Researcher: The target is the ribonuclease P protein component: MKDIWIRSTWEYKKIYREGIKETGKRVIIYADQHEGEQSRFGIAVTRRIGKAVVRNRIKRVLREIIRKNLNHFQGGFNTAVVARVKIISSSFQEIENELLDLLKKSLGPKDP

The starting minibinder is: MRPFTDEEVERGLEEVRRRLAAILREFDIDWEAIKRRFLEDQGEEPTDAQVLDGLRIQLQIALADDPETLRKLEEIVEEVLGRR

The predicted pose of the binder on its target:
Amino acid sequence: MKDIWIRSTWEYKKIYREGIKETGKRVIIYADQHEGEQSRFGIAVTRRIGKAVVRNRIKRVLREIIRKNLNHFQGGFNTAVVARVKIISSSFQEIENELLDLLKKSLGPKDP
Amino acid sequence: MRPFTDEEVERGLEEVRRRLAAILREFDIDWEAIKRRFLEDQGEEPTDAQVLDGLRIQLQIALADDPETLRKLEEIVEEVLGRR
Repeated sequence: MKDIWIRSTWEYKKIYREGIKETGKRVIIYADQHEGEQSRFGIAVTRRIGKAVVRNRIKRVLREIIRKNLNHFQGGFNTAVVARVKIISSSFQEIENELLDLLKKSLGPKDP
Repeated sequence: MRPFTDEEVERGLEEVRRRLAAILREFDIDWEAIKRRFLEDQGEEPTDAQVLDGLRIQLQIALADDPETLRKLEEIVEEVLGRR
């Protein structure tokens, strides 16, 4: 698997300003279509969520969900996933279900 | 959020940094780190306006769940930099 992770503040600039926003209870996503074939993802967990241990756990959960389901969505999107405070008190399944629903709305399903 | 010109930024950047210092510290947003990242990504040194824009984007991301605070901070930036 190629590196699919967005890390640059400047890459987020276009996504945040031009991307289609979808808001859930636990995450907000911004999805921006680009010319390439591969989708890339950024994960943002602010300091207001909690201490570093909590934030890193949330990042790992979100990365796991994305990696596990990458083949279910169309390529060609740069997507920012922003954690909301409610995610702290949410189960893995609640987070996974919501994120996949939002990604399906934003990126569209990969046509098998 | 409108971009600011180089002239506007030159007039009030230090005051913006002072007024936003607490929130920048809270989120560990660092002016020099933004410059370094820009150089790595773009291969050239950013202008101060470009660094400010990067800082504002990091605040937008950090405050995605608190749009009211983001709005107040953007009002401060406009108040300081939008002056003659």

Modeller: All structures and outcomes here are computed predictions, with no experimental check.

Researcher: What does the first step, I34N/R37Y, do to the binder?

Modeller: It is predicted to impair binding. In helix 2, hydrophobic Ile34 turns polar and positive Arg37 becomes a neutral aromatic. Neither this variant nor the starting design can be placed reliably on the target, so contacts offer no explanation. The starting design remains the incumbent, the one that receives the next mutation.

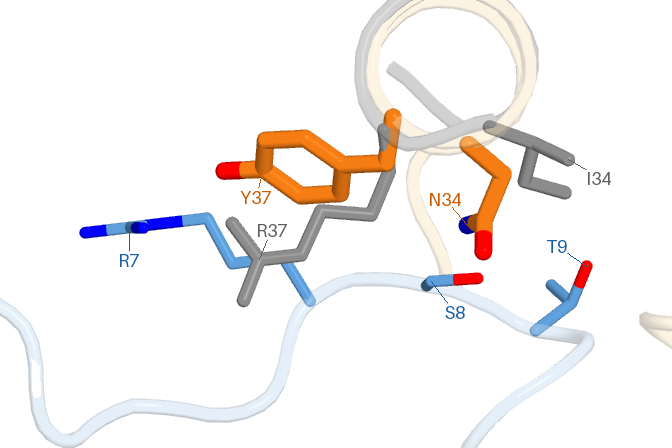
I34N/R37Y near target Arg7, Ser8 and Thr9, with the old binder overlaid on the new pose, old side chains gray, new ones orange and target residues blue. In every panel, a dashed line is a polar contact in that particular model; only those that persist from model to model count as bonds in the text.

Researcher: What about Q58M, in helix 3?

Modeller: Computed binding goes down. Methionine is about as long as glutamine but lacks its hydrogen-bonding amide. With the docking uncertain, I cannot name a lost partner.

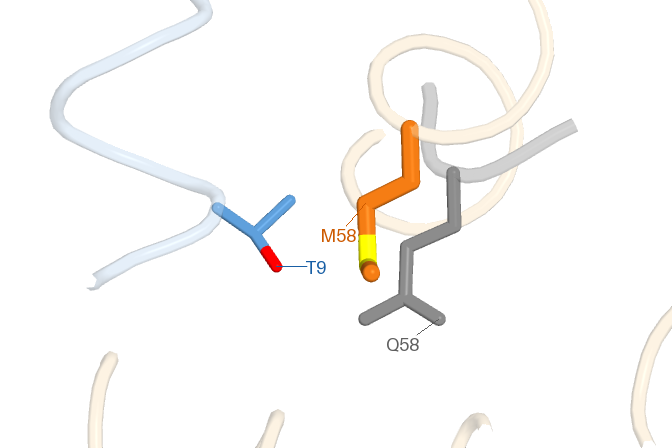
Q58M beside target Thr9.

Researcher: And in combination, as D53E/Q58M?

Modeller: That is also computed to be unfavorable. Binder position 53, in the same helix, keeps its negative charge and gains a methylene. The extra reach neither rescues Q58M nor settles the binder's placement.

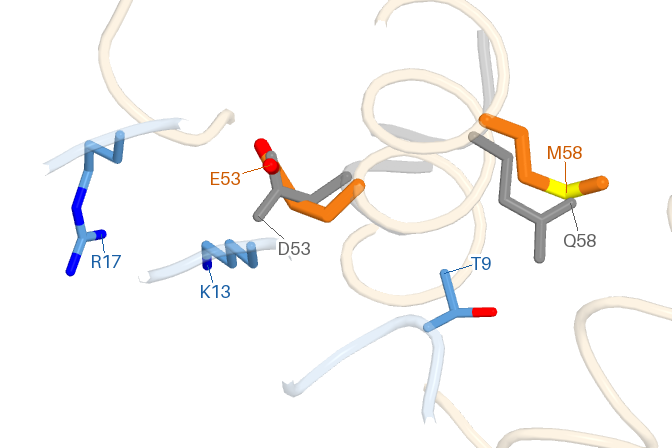
D53E/Q58M with target Thr9, Lys13 and Arg17.

Researcher: How does D53L/L63W fare?

Modeller: The pair is predicted to be damaging. Helix 3 trades an acid for a hydrophobic side chain and gains a bulky indole. No dependable complex emerges, and this step cannot separate the two effects.

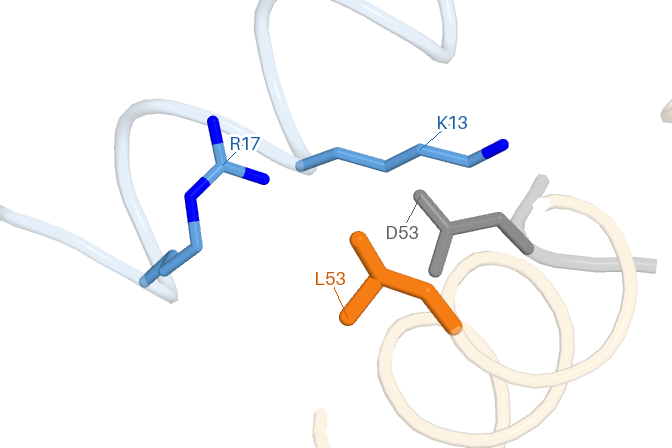
D53L with target Lys13 and Arg17.

Researcher: What happens with M1R/I34Y?

Modeller: Computed binding drops. The binder's N-terminal loop gains a positive side chain, and helix 2 gains an aromatic ring. Where either would meet the target is unclear.

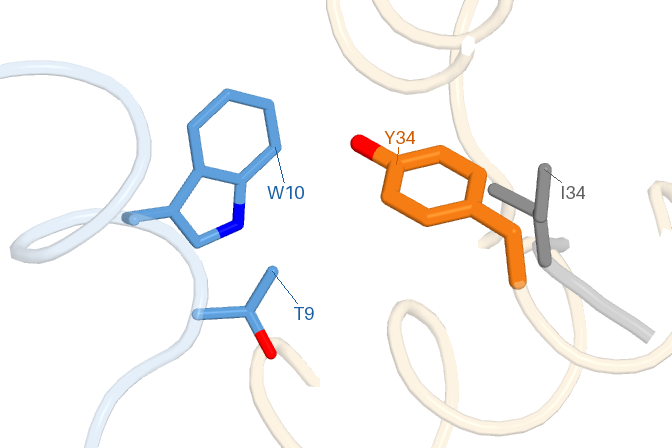
I34Y near target Thr9 and Trp10, with the old binder overlaid on the new pose.

Researcher: And L63Q?

Modeller: It is predicted to impair binding. A polar amide replaces a leucine in helix 3. That could cost hydrophobic packing, but the complex is too uncertain to show it.

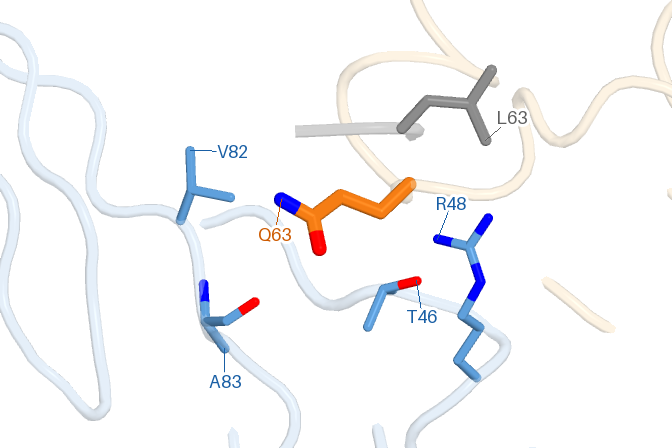
L63Q with target Thr46, Arg48, Val82 and Ala83.

Researcher: What does M1W/D41S give?

Modeller: The computed effect is unfavorable. The binder's first residue becomes a large aromatic, while an acid in helix 2 shrinks to a neutral hydroxyl side chain. The binding mode stays unresolved, as does the cause.

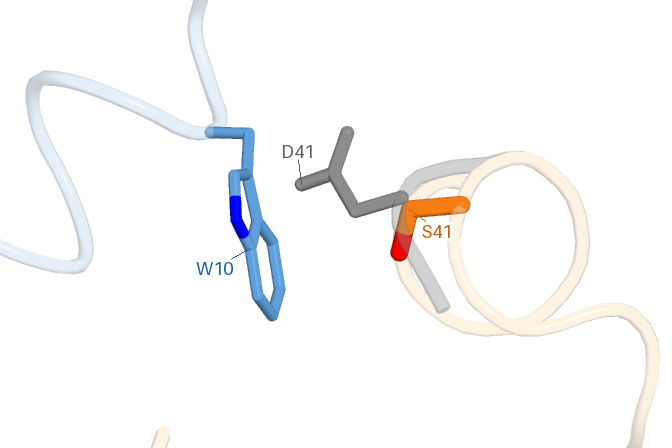
D41S near target Trp10, with the old binder superimposed on the new pose.

Researcher: How about I23L/F27Y, in helix 1?

Modeller: Computed binding goes down. Both mutations are conservative, one moving a branch point and the other adding a ring hydroxyl, and there are no trustworthy contacts to account for the loss.

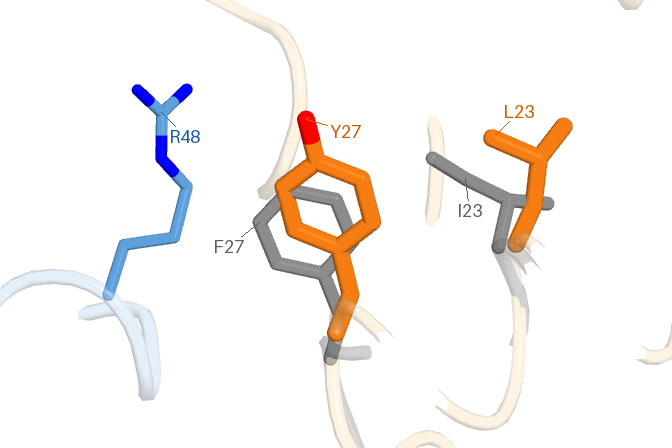
I23L/F27Y near target Arg48, with the old binder overlaid on the new pose.

Researcher: And E26M, in the same helix?

Modeller: It is predicted to be damaging. Losing a negative charge may be a poor match for a target so rich in arginine and lysine, though without a settled placement that is only an inference from sequence.

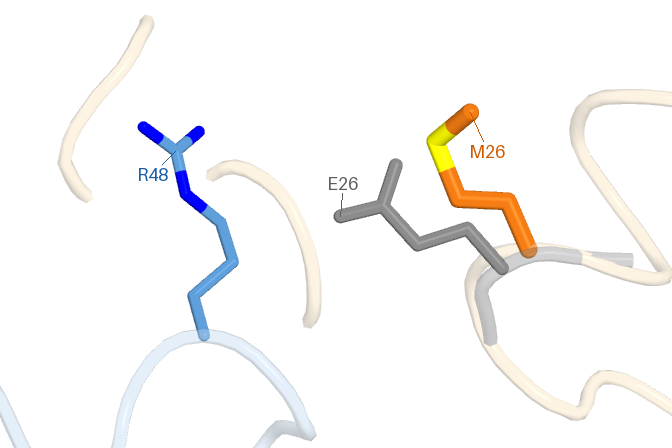
E26M beside target Arg48.

Researcher: What comes of V51I/Q58H?

Modeller: Together they are predicted to impair binding. In helix 3, a valine grows by one carbon and an amide becomes an imidazole. The docking is too doubtful to blame either.

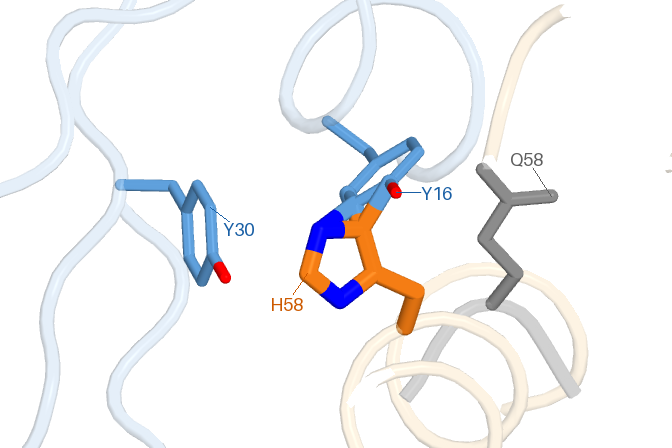
Q58H near target Tyr16 and Tyr30, with the old binder superimposed on the new pose.

Researcher: What about L63W alone?

Modeller: It is computed to be unfavorable, again with no defined interface. Neither a large aromatic nor a polar amide serves as well as the binder's Leu63. The starting design is still the incumbent.

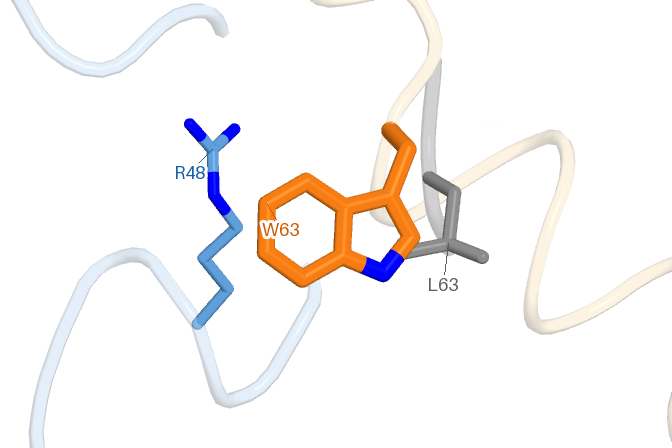
L63W beside target Arg48.

Researcher: What does R37E do?

Modeller: Computed binding goes up, and this becomes the incumbent. The binder, previously without a reliable position, now docks with confidence. Its Glu37 hydrogen-bonds to both the backbone and the side chain of target Thr9. A carboxylate can accept hydrogen bonds from a backbone NH and a hydroxyl, which plausibly anchors helix 2 against this basic target. Tyrosine also removes the positive charge but supplies no carboxylate, although its pairing with I34N clouds that comparison.

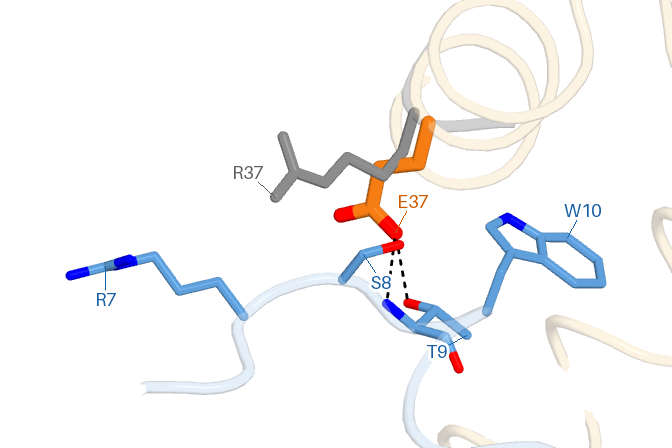
R37E with target Arg7, Ser8, Thr9 and Trp10.

Researcher: With Glu37 in place, how does E26M fare?

Modeller: It is predicted to be damaging here too. The incumbent's Glu26 forms a salt bridge with Arg48 in a target helix. Methionine cannot keep that pairing, and the whole placement becomes uncertain again, suggesting that the bridge helps hold the binder in position. Glu26 stays.

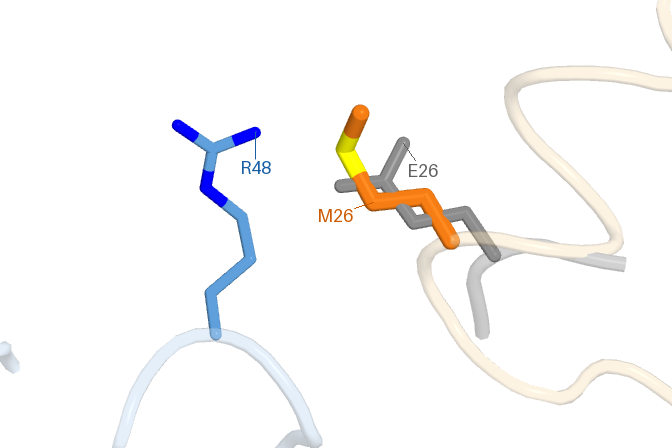
E26M with target Arg48.

Researcher: And D41F/Q60G?

Modeller: Computed binding goes up by a large margin, and both mutations join the incumbent. Binder Asp41 hydrogen-bonds to target Ser8, whereas Phe41 lies against target Trp10 and Glu11. Binder position 60 only grazes target Tyr16, whether as glutamine or glycine. Elsewhere, binder Met1 comes to rest on that tyrosine, and binder Arg56 approaches target Arg17, a potentially repulsive pairing. Aromatic packing against the tryptophan is a plausible source of the gain, but neither mutation is tested alone.

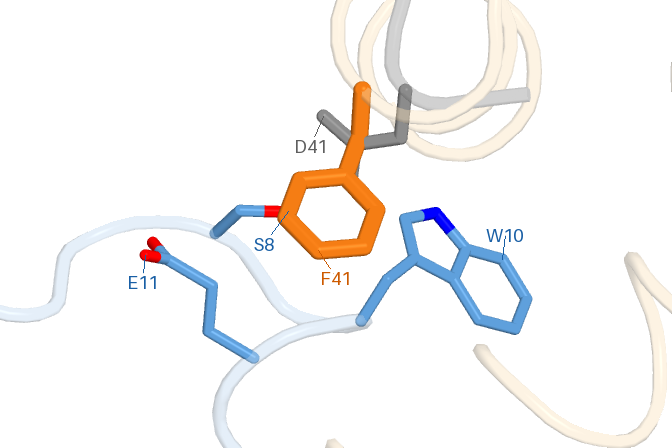
D41F with target Ser8, Trp10 and Glu11.

Researcher: What happens with A62V, in helix 3?

Modeller: It is predicted to impair binding, so Ala62 stays. The alanine just brushes Thr46 in a target loop, while valine makes fuller contact with it. Added contact does not itself explain the loss. Perhaps the branched side chain crowds the site or suits the helix less well.

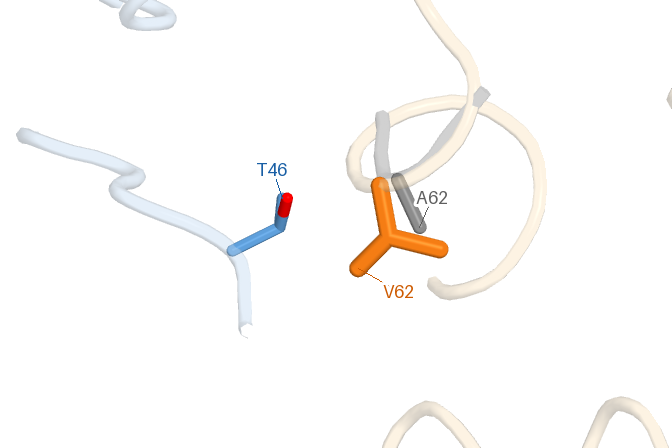
A62V beside target Thr46.

Researcher: And L39R/L70M?

Modeller: This step is predicted to be advantageous, and both mutations are kept. Binder position 39, in helix 2, has no consistent target partner as leucine or arginine. Position 70, in helix 4, only skims target Tyr16 before and after. The new contact lies elsewhere, between binder Ile61 and target Tyr30. A small repacking may be responsible, but the mutated residues' own contacts do not explain the gain, and neither can be credited separately.

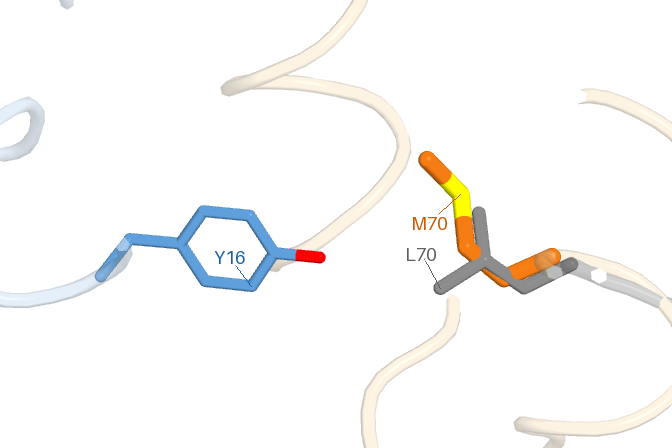
L70M beside target Tyr16.

Researcher: Which design is best overall?

Modeller: The one carrying R37E/L39R/D41F/Q60G/L70M, with a confidently modelled interface and far better predicted binding than the start: MRPFTDEEVERGLEEVRRRLAAILREFDIDWEAIKREFREFQGEEPTDAQVLDGLRIQLGIALADDPETMRKLEEIVEEVLGRR

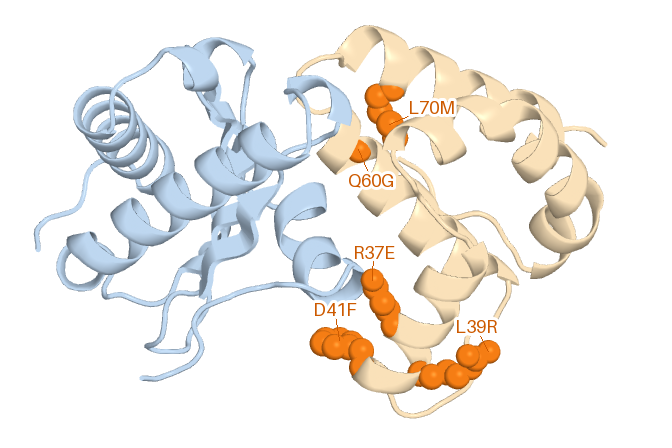
The whole final complex, with the target pale blue, the binder pale orange and side chains that differ from the start as orange spheres.

Researcher: What does this target want from a binder?

Modeller: The predictions favor acids facing its basic residues. Binder Glu26 and Asp66 form salt bridges with target Arg48, binder Asp28 with target Arg47, binder Asp53 with target Lys13 and Arg17, and binder Asp65 with target Arg84. At target Thr9 they favor hydrogen-bonding partners, supplied by the binder's Glu37 and Gln58.

They also favor hydrophobic cover for the target's aromatics. Binder Ile34, Phe38 and Phe41 gather around target Trp10. Binder Ile57 meets target Thr9, Tyr12 and Lys13, while binder Ile61 lies against target Tyr16 and Tyr30, sharing Tyr16 with binder Met1. The binder's small Ala64 nestles against Ile28, Tyr30 and Val82 on the target's strands, and its backbone hydrogen-bonds to target Lys21. Binder Phe27 rests on target Thr46 and Arg48. Many of these roles are inferred from the modelled structure alone.

The predictions disfavor arginine at binder position 37, methionine at 26 and valine at 62. In the starting design they also disfavor methionine at 58 and glutamine or tryptophan at 63. Mutations at binder positions 27, 34 and 53 appear only in pairs, so the case for keeping Phe27, Ile34 and Asp53 rests mainly on their predicted contacts.